Interviewer: The target is a DUF4406 domain-containing protein from Sphingobacteriaceae: MNKPKLYISGAITGKPDLNRTKFANATKTFRDLGYIVVNPHEICYDLKEDEWNQCMRRCIIALMDCDTVILLDDWQSSTGATVEYQLAFGIGMEVFNIDLFLKCIQP

The starting nanobody, numbered sequentially along its chain, is: EVQLVESGGGLVQPGGSLRLSCAASGGTSGNNMMGWFRQAPGKEREFVAAILMRWDITAYADSVKGRFTISADNSKNTAYLQMNSLKPEDTAVYYCAKYRGADGIDWGQGTLVTVSS

The predicted pose of the binder on its target:
Amino acid sequence: MNKPKLYISGAITGKPDLNRTKFANATKTFRDLGYIVVNPHEICYDLKEDEWNQCMRRCIIALMDCDTVILLDDWQSSTGATVEYQLAFGIGMEVFNIDLFLKCIQP
Amino acid sequence: EVQLVESGGGLVQPGGSLRLSCAASGGTSGNNMMGWFRQAPGKEREFVAAILMRWDITAYADSVKGRFTISADNSKNTAYLQMNSLKPEDTAVYYCAKYRGADGIDWGQGTLVTVSS
């Protein structure tokens, strides 16, 4: 495969509609450009908000199968995104802010 | 601390070619995205080209597409910009950029490219 598999990481808890639209927009943008994209809301589609630990476990498993973490602009306010960032960084995965990554792959 | 060493700039006639190099040293492992921006006198810095070095995925500004080619040598942590069919409008200081992921962009010192008769 000539393209990295992407994991979208960003703030969910405490955001309007759990930021579903922001994640969906980023996911669509990259899928339209031909990337395989993991969206945490798709991973946890069947889980309730109080099942956060179960969602995090699924997401970490999915993250481990990706090549690159894409950070949404609000990621630093999120405990979950911070865990994902630290894990990805610690095991040597590529990590980029979404705006910087888009500049490289989209003129 | 990332250090970027740029080379290859100079004076060239219209239609000529130049090859810019940018060697990166230091910094974190994991992110291998590099690129070039340029700044002409009195203008803002503009994007020229970028490469995801691990994946050989490239992007170009419309103004250079077909004339410039970005490439990389991962073993030397070095990116190259081959500039062909140069025009006077390409005259600028060219800056190497290395993306730090979440932490922003590291910039080189710049190398001057002058395209003039």

Designer: All structures and binding outcomes here are computed predictions, and none has been measured.

Interviewer: The first step is G30D, in the binder's CDR1. What happens?

Designer: Predicted binding is about the same, so the starting design remains the running best. The glycine only grazes target E94. With aspartate there is no reliable model of the complex, so the contacts cannot explain the result.

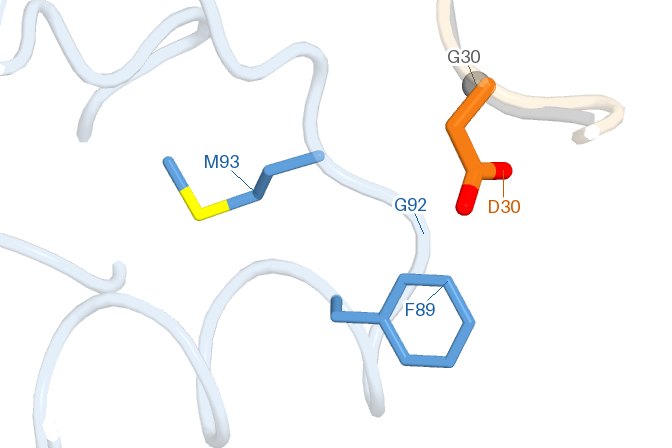
G30D near target F89, G92 and M93, with the old side chain in gray, the new one in orange and target residues in blue. The close-ups each come from a single predicted structure, whose polar contacts are dashed; the text goes by what most predictions agree on, which may be fewer bonds.

Interviewer: What about G101A and A102P together, in CDR3?

Designer: They give a large predicted gain and are carried forward. Both old residues merely skim the target. Now binder A101 rests against target V95, and P102 against target W75 and Y85. Proline offers those aromatic rings a nonpolar surface, and both mutations may stiffen the loop, but neither can take the credit alone.

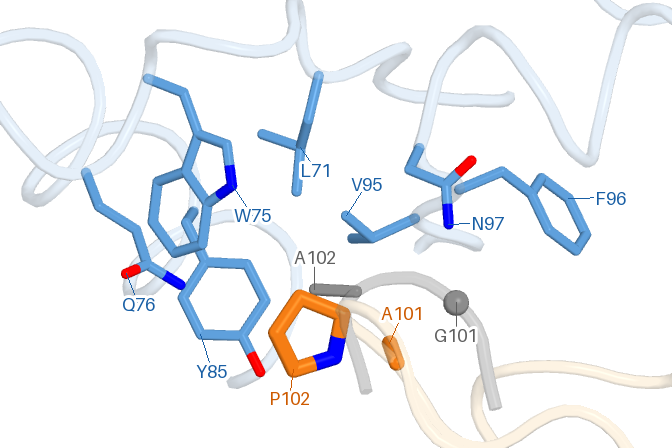
G101A and A102P among target W75, Y85, V95 and N97.

Interviewer: And I57D in CDR2, with P102A?

Designer: That is a far poorer predicted binder, with no dependable placement on the target. In the running best, binder I57 touches target I105, and P102 meets the aromatic pair. Putting a charge at one nonpolar contact while trimming another plausibly weakens both.

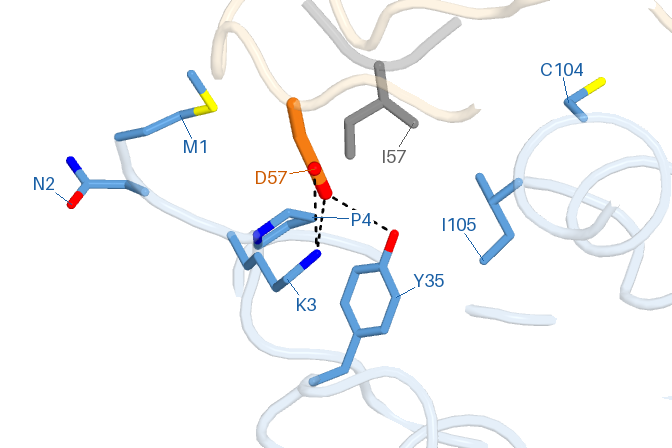
I57D near target K3, Y35 and I105.

Interviewer: How does W55Y, in CDR2, fare?

Designer: It brings a predicted loss. Binder W55 spreads across target N2, K3, P4 and D67 and hydrogen-bonds to E94. Tyrosine keeps only K3 and P4, which suggests that its single ring is too small to span this site.

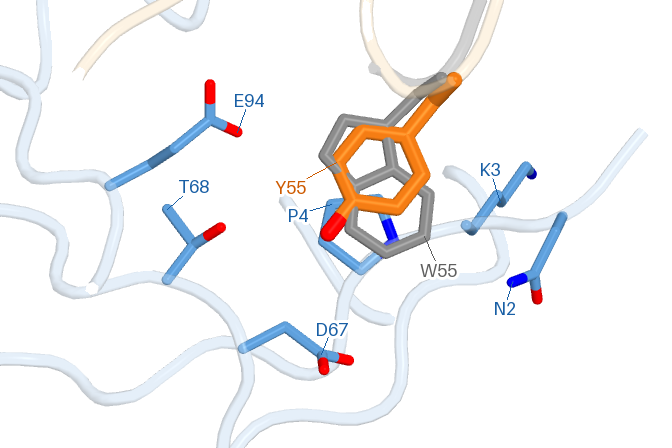
W55Y beside target N2, K3, P4, D67 and E94.

Interviewer: Next comes N32I in CDR1, with Y99D in CDR3.

Designer: The predicted loss is large. Binder N32 hydrogen-bonds through its backbone to target E94, while Y99 lies against target F96 and L100 and bonds to the backbone of N97. The mutant cannot be placed with confidence. Aspartate probably suits that hydrophobic patch poorly, though isoleucine may also disturb CDR1.

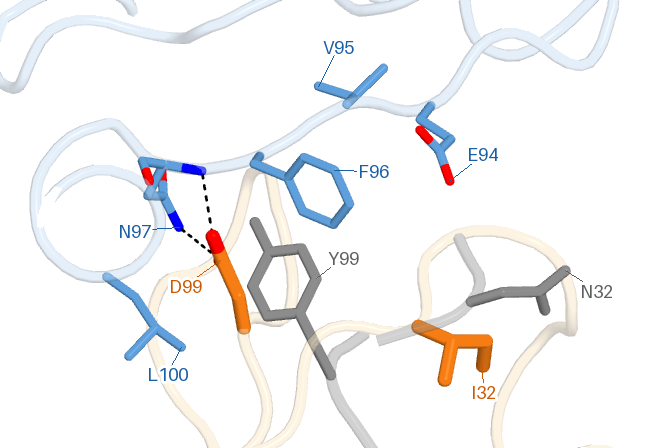
N32I and Y99D with target E94, F96, N97 and L100.

Interviewer: What does Y99W do by itself?

Designer: It makes a poorer predicted binder. Tryptophan still touches target L100 and hydrogen-bonds to its backbone, but gives up F96 and the bond to N97. Binder M33 also loses target L100. The bulkier ring seems to shift the fit around it.

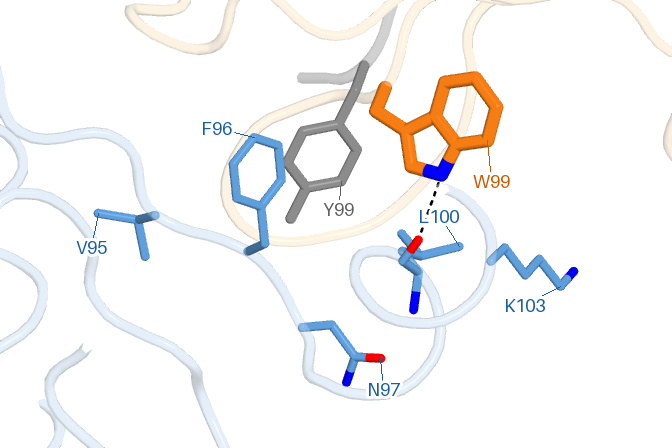
Y99W near target F96, N97 and L100.

Interviewer: And L52V with W55F, both in CDR2?

Designer: A large predicted loss follows, leaving the binding arrangement uncertain. Binder L52 sits against target F96, F101 and C104, and the shorter valine may not reach them. Phenylalanine is smaller than tryptophan and lacks the ring NH that can bond to target E94. Either mutation could be responsible.

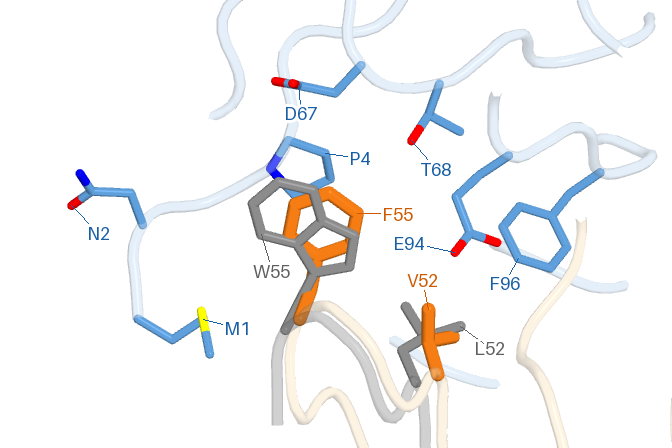
L52V and W55F with target P4, D67, E94 and F96.

Interviewer: Suppose L52V is paired with N32H instead?

Designer: This too is a far poorer predicted binder, with no trustworthy model of the complex. The pair alters both the leucine on the target's hydrophobic patch and the residue whose backbone bonds to target E94. Suspicion falls on L52V because it recurs, but neither step isolates it.

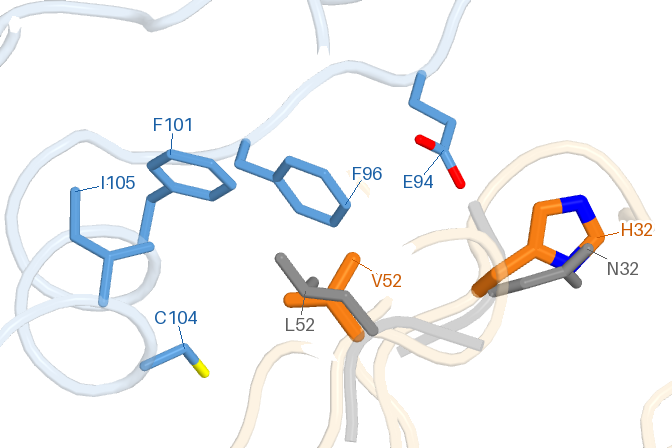
L52V and N32H near target E94, F96, F101 and C104.

Interviewer: How about I57L with Y99F?

Designer: Together they cause a large predicted loss. Binder residue 57 moves from target I105 to K3 and Y35. Phenylalanine, lacking the hydroxyl, loses the bond to target N97 and trades F96 for C104 while keeping L100. Binder R54 also loses its salt bridge to target E94, so these conservative mutations appear to have effects across the interface.

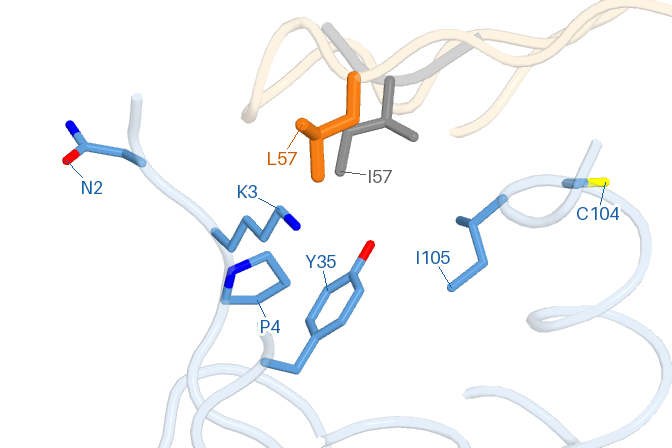
I57L near target K3, Y35 and I105.

Interviewer: And I57L with R54K, also in CDR2?

Designer: The result is a predicted loss. Where arginine lies against target E94 and forms a salt bridge, lysine hardly reaches it, and the leucine only brushes its target neighbours. Positive charge alone apparently does not preserve the contact, although the two effects cannot be separated.

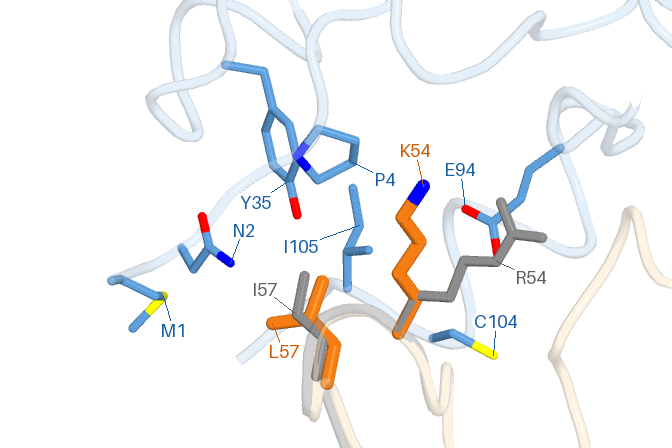
R54K and I57L with target Y35, E94 and I105.

Interviewer: What happens with R54N alone?

Designer: There is no clear predicted change, and the running best keeps R54. Asparagine replaces the salt bridge with a hydrogen bond to target E94, while binder N32 loses its backbone bond there. A neutral polar contact seems able to stand in for the charged one.

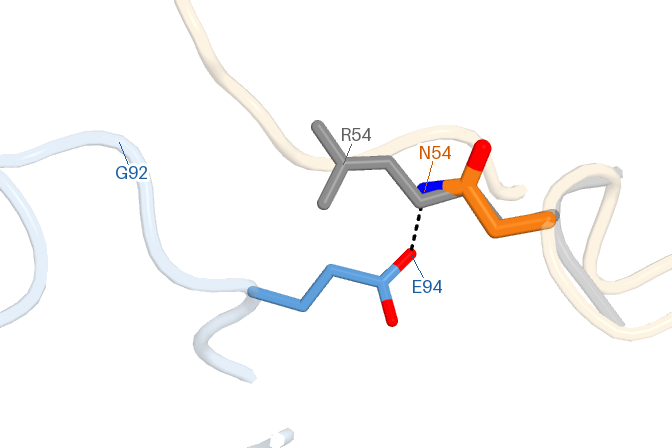
R54N beside target G92 and E94.

Interviewer: The next step combines G30S and N32R in CDR1.

Designer: That is a better predicted binder, and it becomes the running best. Where glycine made little contact, binder S30 touches target G92 and hydrogen-bonds to its backbone. R32 keeps the backbone bond to target E94, and binder S29 and A101 now meet target F89. These additions may outweigh losses that include the binder's R54 salt bridge, but the gain belongs to the pair.

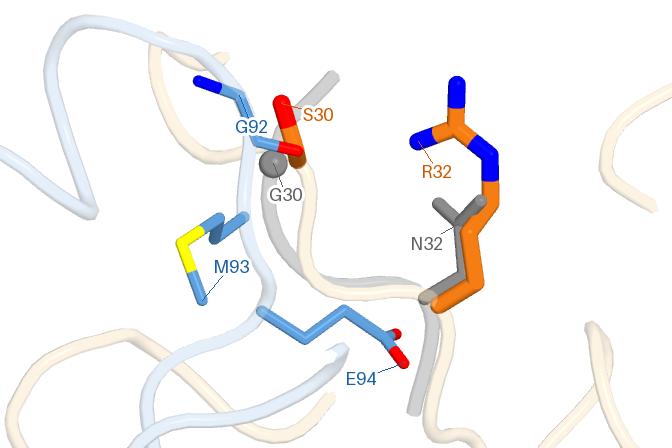
G30S and N32R along target G92, M93 and E94.

Interviewer: What about M33A, next door in CDR1?

Designer: It yields a predicted gain and is kept. Methionine touches target F96 and C104, and alanine retains only F96. Binder L52 and A59 shift onto target I105, and the R54 salt bridge returns, though some other contacts go. A small side chain here may let CDR2 settle more favorably.

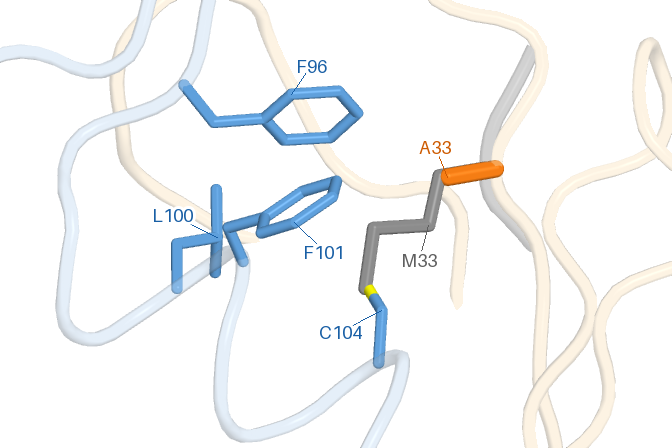
M33A facing target F96, L100, F101 and C104.

Interviewer: And S30A with P102F?

Designer: Predicted binding holds about level, so neither is adopted. Alanine touches target G92 just as serine does in the running best, where the serine's hydrogen bond is already absent. Phenylalanine keeps target L71 and Y85 and adds W75, while the backbone bond to target N97 passes to binder A101. The exchanges seem to balance.

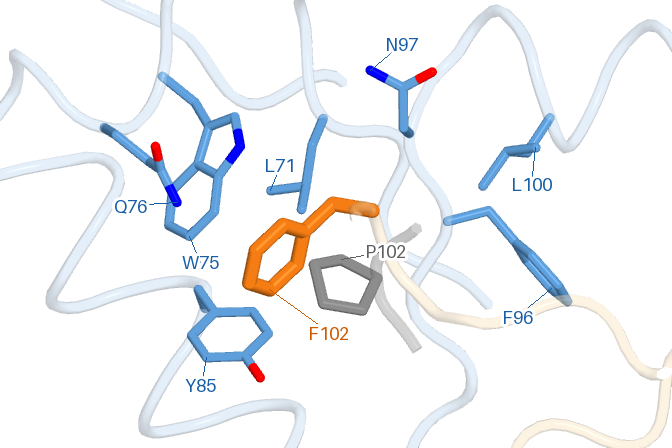
P102F among target L71, W75, Y85 and N97.

Interviewer: How do I57W and A59V fare in CDR2?

Designer: They make a far poorer predicted binder. Tryptophan touches target K3 as isoleucine does, and valine adds target Q106 to I105 and P107. However, binder L52 loses target C104 and I105. The extra bulk may lift that leucine away from the target's helix.

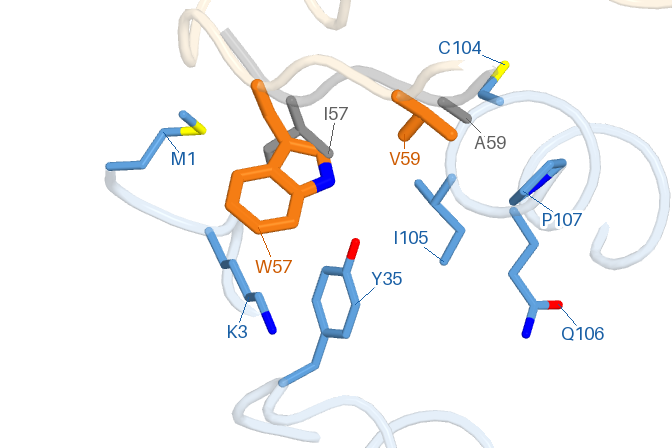
I57W and A59V near target K3, C104, I105 and P107.

Interviewer: What about A33G with I57V?

Designer: That pair gives a predicted loss. Glycine removes the methyl group that meets target F96, valine moves from target K3 to M1 and I105, and the binder's R54 salt bridge disappears. Glycine may be too small or too flexible here, but the valine could also contribute.

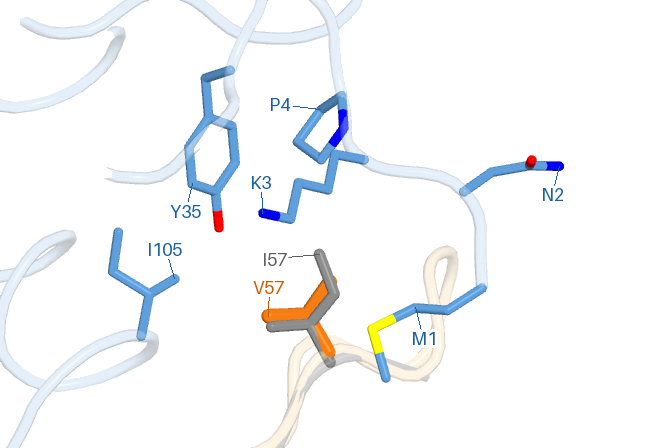
I57V near target M1, K3 and I105.

Interviewer: And R32S, in CDR1?

Designer: The mutant is a poorer predicted binder. Serine keeps the backbone bond to target E94 and even adds a hydrogen bond, so its own contacts do not explain the loss. The cost may be indirect, since binder R54 loses its salt bridge, L52 leaves target I105 for F96, and P102 leaves target L71 for W75.

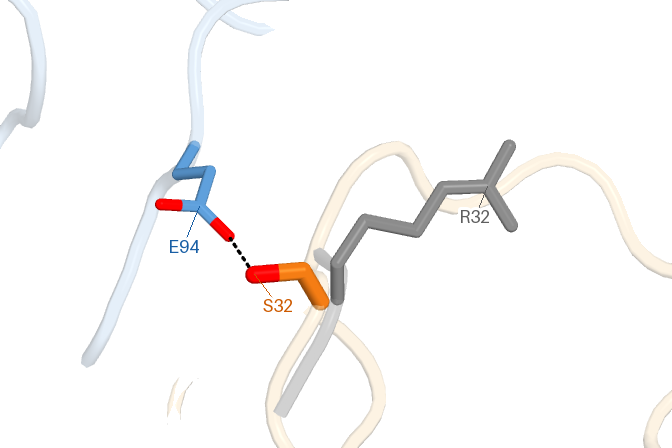
R32S beside target E94.

Interviewer: Which design comes out best overall?

Designer: The one carrying G30S, N32R, M33A, G101A and A102P. It is a far better predicted binder than the start, with a confidently modelled interface.

Its sequence is: EVQLVESGGGLVQPGGSLRLSCAASGGTSSNRAMGWFRQAPGKEREFVAAILMRWDITAYADSVKGRFTISADNSKNTAYLQMNSLKPEDTAVYYCAKYRAPDGIDWGQGTLVTVSS

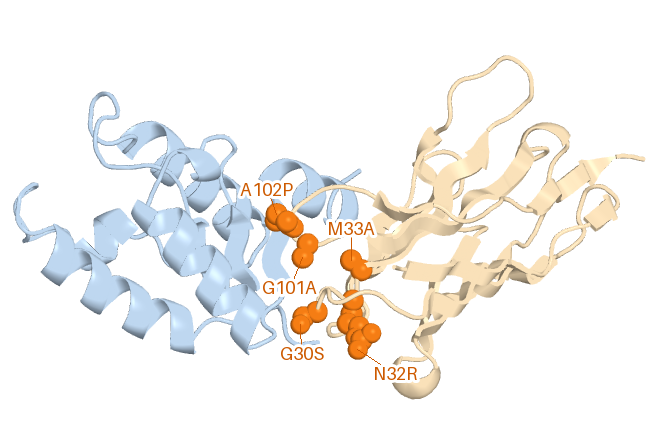
The final complex, with the target in pale blue, the binder in pale orange and side chains that differ from the start as orange spheres.

Interviewer: So what does this target want from a binder?

Designer: The predictions favor closely fitting nonpolar groups over target F96 and the helix bearing L100, F101, C104 and I105. Binder L52 and Y99 supply them, alongside small alanines at 33, 50 and 59. Single mutations support alanine over methionine at 33 and tyrosine over tryptophan at 99. At 55 they favor tryptophan, which spans the target's N-terminal residues, D67 and E94.

Target E94 draws polar partners, including the backbone of binder residue 32, where arginine outperforms serine, and either arginine or asparagine at 54. Nearby, binder N31 bonds to the backbone of target V95, and a small residue at 30 meets target G92. In CDR3, the favored pair is A101 and P102, which covers target F89, L71 and Y85 and makes a backbone bond to N97.

The predictions argue against smaller rings at binder position 55 and added bulk at 57 and 59 together. They also discourage shortening L52, replacing I57, and placing glycine at 33 or aspartate at 99, though those cautions rest on paired mutations.